# Fitting a minibinder to an Ancylobacter tail assembly chaperone

The binder covers a mostly helical surface of a tail assembly chaperone from Ancylobacter, where tryptophans and alanines lie among glutamates, with a loop alongside. It is an 82-residue minibinder with two helices.

Target sequence: MPIMDQLHTAQAATIPMVRVRHGSVVFDIDSLDEALAFATAHPHPGGAYEEMLRLLRGATDPEDVAEAGHAFQWWAEATNLVAGPVRC

Starting binder: SPVAGLSAGERRALIRILEEELRILQGDRKNLFEEYVAKRRELLGKGDRRAFRRARSEARRRFKELRARIRTAQILLSEARS

The two are predicted to dock like this:
Amino acid sequence: MPIMDQLHTAQAATIPMVRVRHGSVVFDIDSLDEALAFATAHPHPGGAYEEMLRLLRGATDPEDVAEAGHAFQWWAEATNLVAGPVRC
Amino acid sequence: SPVAGLSAGERRALIRILEEELRILQGDRKNLFEEYVAKRRELLGKGDRRAFRRARSEARRRFKELRARIRTAQILLSEARS
């Protein structure tokens, strides 16, 4: 993608925040770029995971962005990657 | 706390019940995600936007319900084990 298009790209687009966990680290994911990076770092072979990645990579208009965000959230929940409340 | 008045035996039984309930709910959540992605693909492939929006709304409601049930069970289980 040309750099100038990144100001309007779906990869920078905001999605509803999902709090996720990798080991002892908690991440607040609220953009397509962040969701894609996290999902790629946690591969789960299967058609549903691959379709979710496809949605994250291909989202360009607002409806696709919202759908990709929901897919990411539901995938993260379904694979037990969603973090609960932070504990001291 | 609903756990505070339980005997040791009652507490152990509650832990087993909650562990089984969590396994079931988490399995249901995984199945829901897989079912939704497949249904989405089918309905958008057919161009049936109305059916897709209905399926999406239903999935949102079911995920919300499962999320609440899983949280409640996890909180109770944490209390029972403490």
């Amino acid at each position: 993608m040309p750099i100038m298009d990144q100001l309007h790209t779906a990869q920078a687009a905001t999605i509803p925040m999902v709090r996720v966990r990798h080991g002892s680290v908690v991440f607040d994911i609220d953009s397509l770029d962040e969701a894609l990076a996290f999902a790629t770092a946690h591969p789960h072979p299967g058609g549903a995971y691959e379709e979710m990645l496809r949605l994250l990579r291909g989202a360009t208009d607002p409806e696709d962005v919202a759908e990709a965000g929901h897919a990411f959230q539901w995938w993260a929940e379904a694979t037990n990657l969603v973090a609960g409340p932070v504990r001291c | 706390s609903p756990v505070a008045g339980l005997s040791a035996g009652e507490r152990r039984a509650l832990i087993r019940i909650l562990e089984e309930e969590l396994r079931i709910l988490q399995g249901d959540r995984k199945n829901l995600f897989e079912e939704y992605v497949a249904k989405r693909r089918e309905l958008l492939g057919k161009g049936d936007r109305r059916a897709f929006r209905r399926a999406r709304s239903e999935a949102r409601r079911r995920f919300k319900e499962l999320r609440a049930r899983i949280r409640t069970a996890q909180i109770l289980l944490s209390e029972a084990r403490s």

Every structure and every effect on binding here is computed, not measured. Each design makes one swap in the best design so far, and swaps carry forward only where stated.

## R29F

Problem: On helix 1, the binder's Arg29 hydrogen-bonds to the target's Asn80 and Glu77 backbone and touches Ala78. Would R29F leave predicted binding unaffected?

Solution: No, predicted binding drops sharply. No reliable pose emerges, perhaps because a phenyl ring cannot supply those hydrogen bonds.

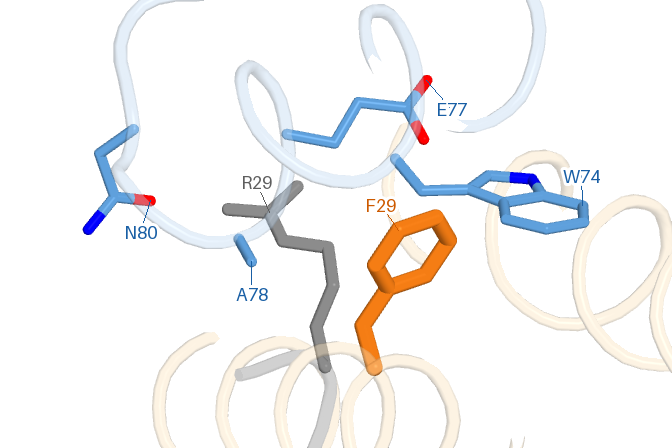
R29F, with the old side chain gray, the new one orange, and target Trp74, Glu77, Ala78 and Asn80 blue. Dashes in these pictures mark polar contacts in a single prediction; only those that persist from model to model count as bonds in the text.

## Y36D

Problem: The binder's Tyr36 hydrogen-bonds to target Glu67 and rests against target Trp74. Is Y36D likely to harm binding?

Solution: Yes, it is predicted to be very harmful. The binder's placement becomes uncertain; aspartate probably sacrifices aromatic packing while repelling Glu67.

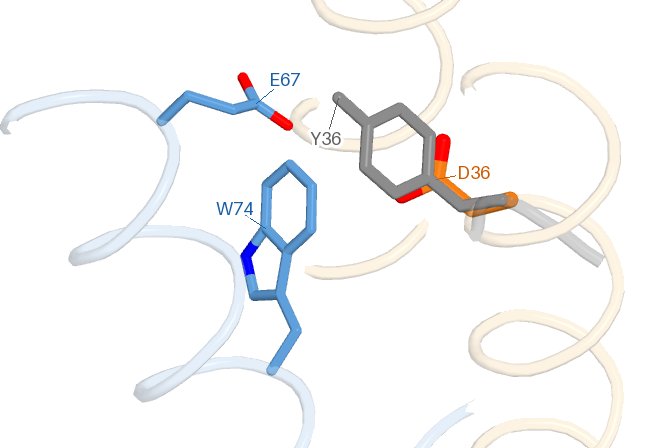
Y36D laid onto the earlier pose, with target Glu67 and Trp74.

## S78I

Problem: The binder's Ser78, on helix 2, has no lasting target contact. Would S78I improve on the best design so far?

Solution: Yes, a large predicted improvement, and it carries forward. Ile78 meets target Pro85 and Arg87, and binder Gln74 also reaches Pro85. The larger, nonpolar side chain seems to anchor this end against the loop.

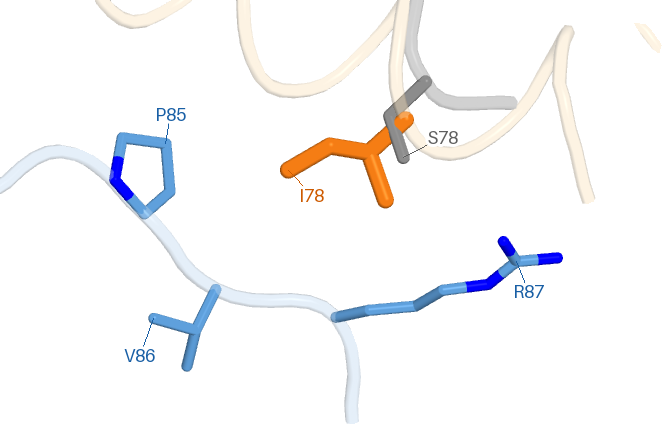
S78I with target Pro85, Val86 and Arg87.

## R29L

Problem: The binder's Arg29 still hydrogen-bonds to target Glu77 and Asn80. With R29L, is modelled binding tightened or loosened?

Solution: Loosened, by the look of the model. Leu29 touches target Trp74, Glu77 and Ala78, with a backbone hydrogen bond to Trp74. These contacts apparently cannot fully replace arginine's.

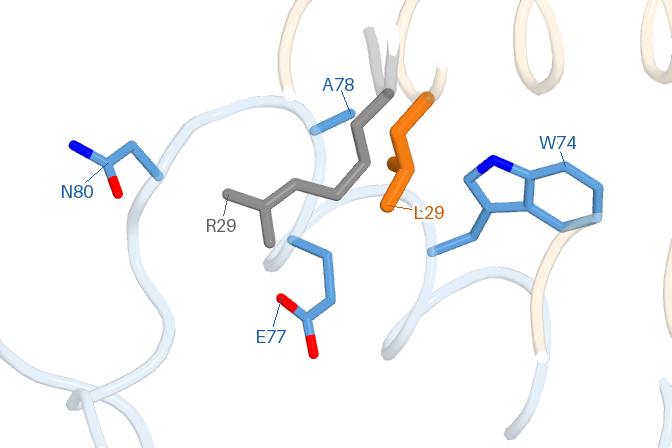
R29L with target Trp74, Glu77, Ala78 and Asn80.

## F52V

Problem: On helix 2, the binder's Phe52 leans on target Glu67. Is it true that F52V would leave predicted binding unaffected?

Solution: Yes, the prediction is essentially unchanged. Val52 makes no consistent contact, suggesting the ring contributes little.

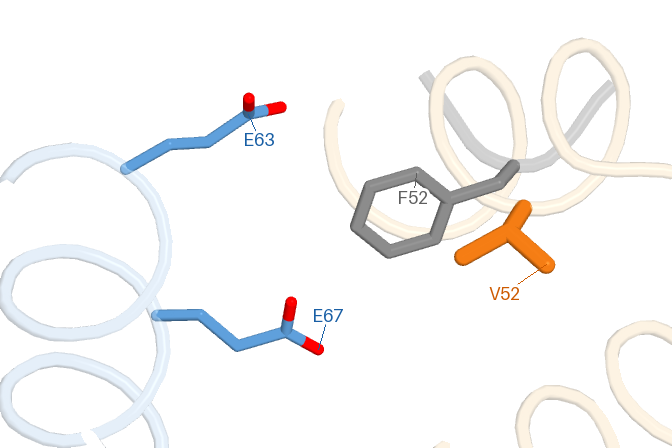
F52V with target Glu63 and Glu67.

## I78F

Problem: The binder's Ile78 sits against target Pro85 and Arg87. Is I78F likely to be harmful?

Solution: Yes, binding is expected to weaken. Phe78 finds no stable partner, and binder Gln74 loses Pro85. Shape therefore seems to matter here as well as hydrophobicity.

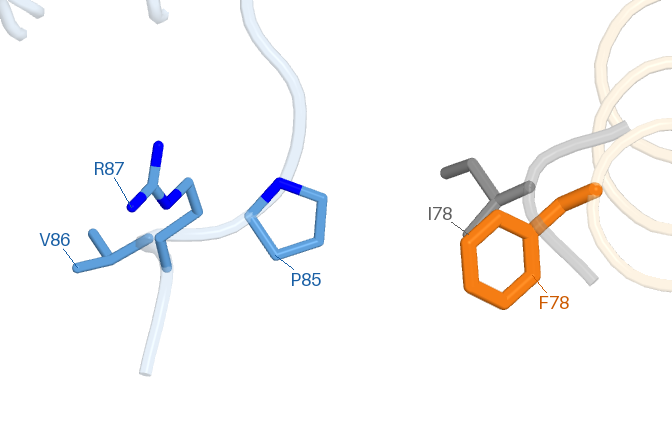
I78F with target Pro85, Val86 and Arg87.

## R40K

Problem: On helix 1, the binder's Arg40 forms salt bridges with target Glu51 and Glu67 and touches Leu55. Would adopting R40K improve the design?

Solution: No, it is a major predicted setback, with no dependable pose. Lysine keeps the charge, but its single amine probably cannot span two glutamates as arginine's broad guanidinium group does.

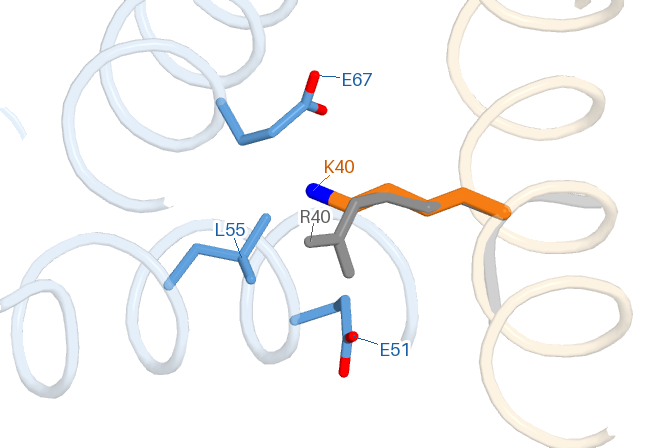
R40K laid onto the earlier pose, with target Glu51, Leu55 and Glu67.

## R29H

Problem: The binder's Arg29 reaches the target's Asn80 and Glu77 backbone. Does R29H tighten or loosen modelled binding?

Solution: It loosens greatly in the model, which cannot place the binder with confidence. Histidine can form hydrogen bonds but may be too short for these.

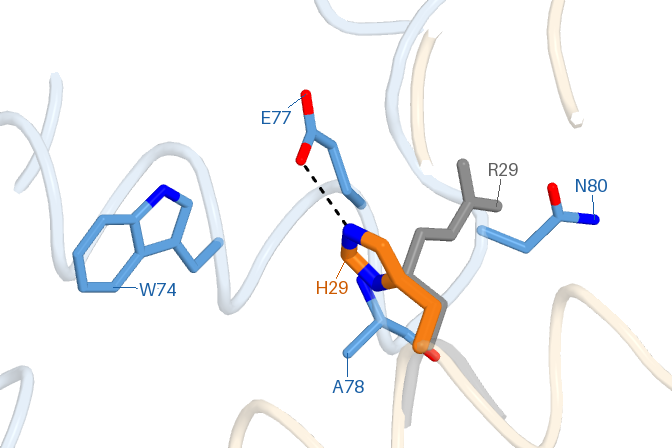
R29H with target Trp74, Glu77, Ala78 and Asn80.

## F63L

Problem: On helix 2, the binder's Phe63 lies against target Trp74. Would predicted binding be unaffected by F63L?

Solution: No, it is predicted to fall steeply. Leu63 still touches Trp74, but binder Arg29, Phe33 and Arg60 lose target Asn80, Ala78 and Trp74, respectively. Other contacts form, so the ring may set how the surrounding interface sits.

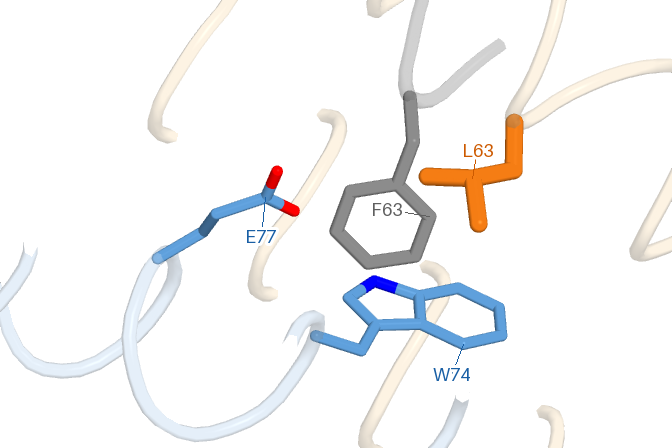
F63L with target Trp74 and Glu77.

## R41I

Problem: On helix 1, the binder's Arg41 lies near target Arg54. Is R41I likely to harm binding?

Solution: No, it is predicted to help, and it carries forward. Ile41 settles against target Glu51. The gain may reflect this packing, relief of repulsion between two positive charges, or both.

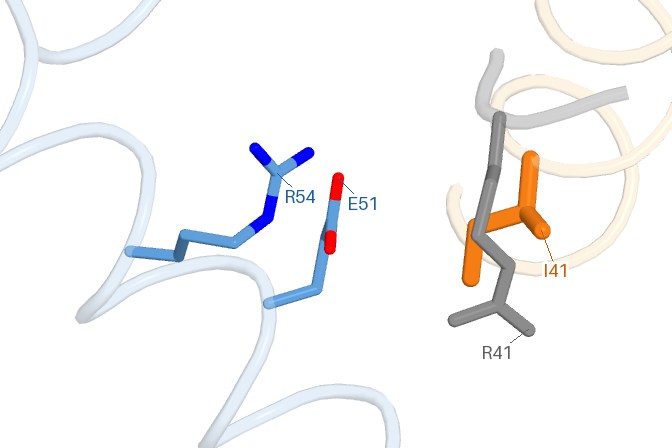
R41I with target Glu51 and Arg54.

## Q74R

Problem: On helix 2, the binder's Gln74 touches target Pro85. Would Q74R improve on the best design so far?

Solution: No, the computed setback is large. Arg74 only grazes target Asn80, while binder Ile75 and Ile78 both lose Pro85. The longer, charged side chain may unsettle packing along the loop.

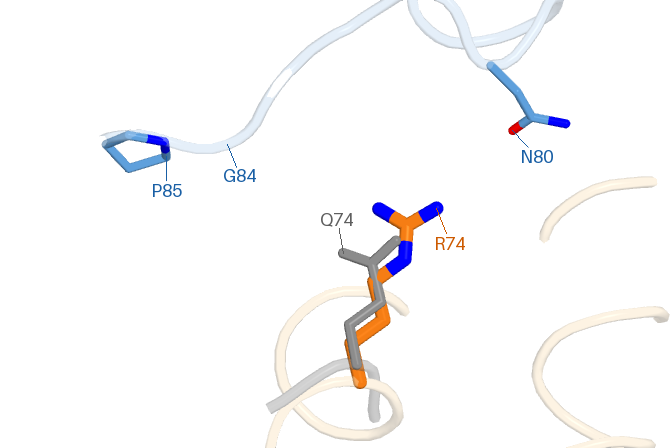
Q74R with target Asn80, Gly84 and Pro85.

## R29K

Problem: The binder's Arg29 retains its hydrogen bonds to target Glu77 and Asn80. With R29K, is modelled binding tighter or looser?

Solution: Much looser, according to the prediction, and no trustworthy pose appears. Positive charge alone seems insufficient without arginine's reach and multiple hydrogen-bond donors.

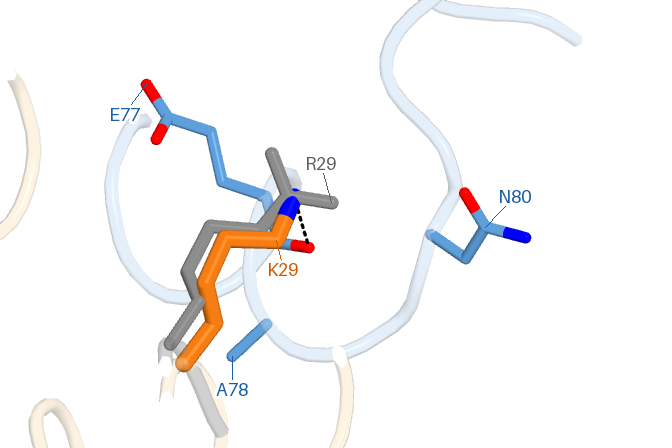
R29K with target Glu77, Ala78 and Asn80.

## R56Y

Problem: On helix 2, the binder's Arg56 forms a salt bridge with target Glu67. Would R56Y leave predicted binding unchanged?

Solution: No, predicted binding rises, and the swap carries forward. Tyr56 lies against target Glu67, His70 and Trp74 and hydrogen-bonds to His70. Binder Phe52 and Arg60 gain contact with Glu67 and His70, respectively. Broader packing plausibly outweighs the lost salt bridge.

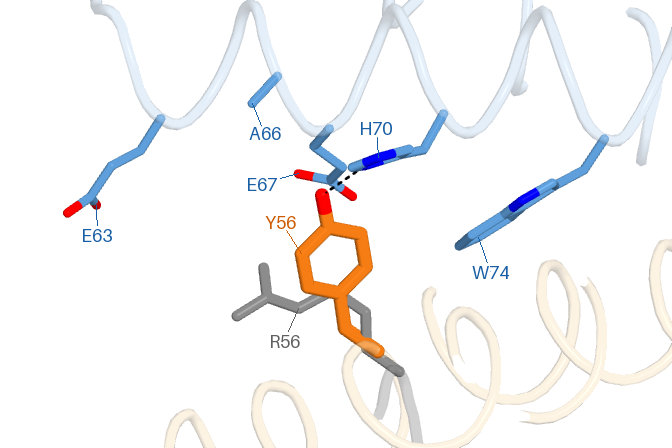
R56Y with target Glu67, His70 and Trp74.

## F33W

Problem: On helix 1, the binder's Phe33 nestles among target Ala48, Trp74, Trp75 and Ala78. Is F33W likely to be harmful?

Solution: Yes, severely so in the model. Trp33 keeps only Trp74, the binder shifts, and its Ile78 leaves the target loop. The double ring is probably too bulky for this niche.

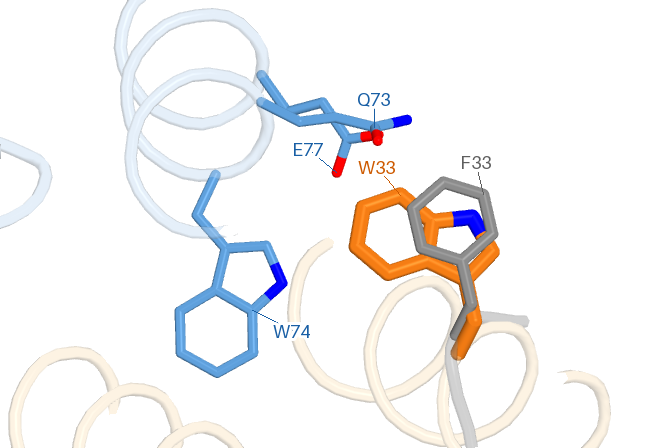
F33W, with the old binder laid onto the new pose beside target Gln73, Trp74 and Glu77.

## R60V

Problem: On helix 2, the binder's Arg60 contacts target His70 and Trp74. Would switching to R60V be an improvement?

Solution: No, it is predicted to be a lateral change. Val60 keeps only Trp74, suggesting that the charge and the His70 contact are dispensable.

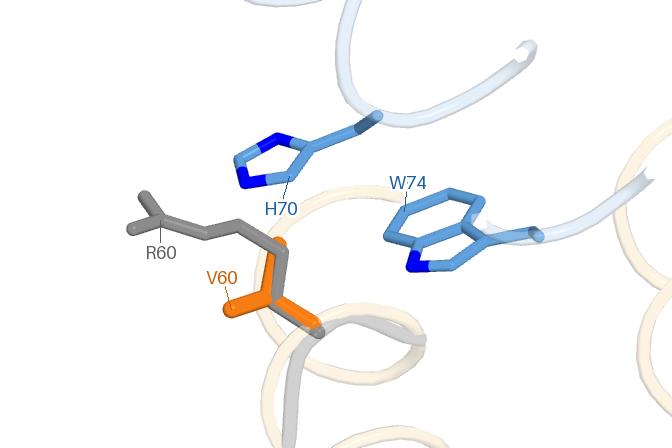
R60V with target His70 and Trp74.

## F63Y

Problem: The binder's Phe63 rests on target Trp74. Does F63Y tighten or loosen modelled binding?

Solution: Modelled binding loosens greatly. Tyr63 touches target Trp74 and Glu77, but binder Arg29 loses target Asn80, and binder Gln74 and Ile75 lose target Pro85. Accommodating the hydroxyl may pull the binder off the loop.

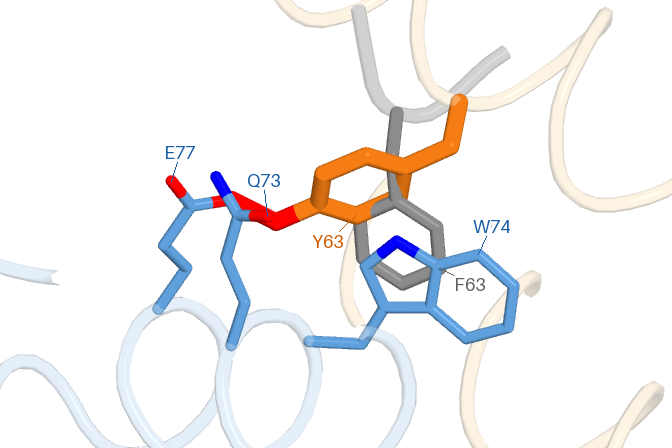
F63Y with target Gln73, Trp74 and Glu77.

## F52H

Problem: The binder's Phe52 touches target Glu67. Is it true that F52H would leave predicted binding unaffected?

Solution: Yes, predicted binding stays about the same. His52 hydrogen-bonds to Glu67, and binder Tyr36 and Tyr56 gain hydrogen bonds too. The contacts do not explain why these bring no benefit.

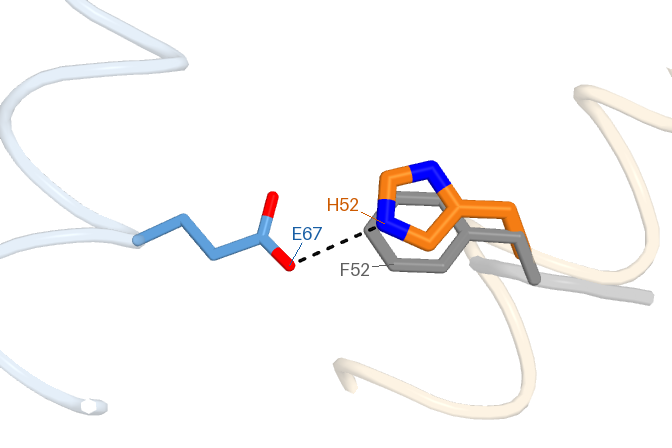
F52H with target Glu67.

## What this target wants

The best design overall carries S78I, R41I and R56Y, and is predicted to bind far better than the start, with a confidently modelled interface.

Final binder: SPVAGLSAGERRALIRILEEELRILQGDRKNLFEEYVAKRIELLGKGDRRAFRRAYSEARRRFKELRARIRTAQILLIEARS

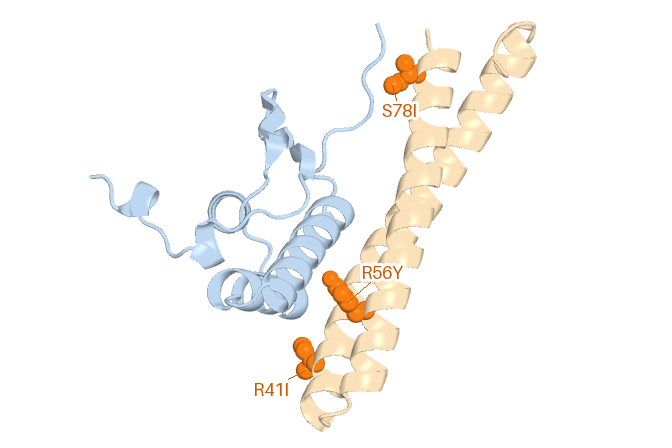
The final complex, with the target pale blue, the binder pale orange, and side chains that differ from the start as orange spheres.

The predictions favor an aromatic cluster around the target's Trp74: phenylalanine at binder positions 33 and 63, and tyrosine at 36 and 56. They favor arginine at 29, for the target's Asn80 and Glu77 backbone, and at 40, to bridge target Glu51 and Glu67. At the edges, they prefer isoleucine at binder position 41, with binder Gln74 and Ile78 against target Pro85. Binder positions 52 and 60 tolerate the swaps tried.

In the binder, the predictions argue against replacing either key arginine, even with lysine, resizing Phe33 or Phe63, and placing aspartate at 36, arginine at 41 or 74, or phenylalanine at 78.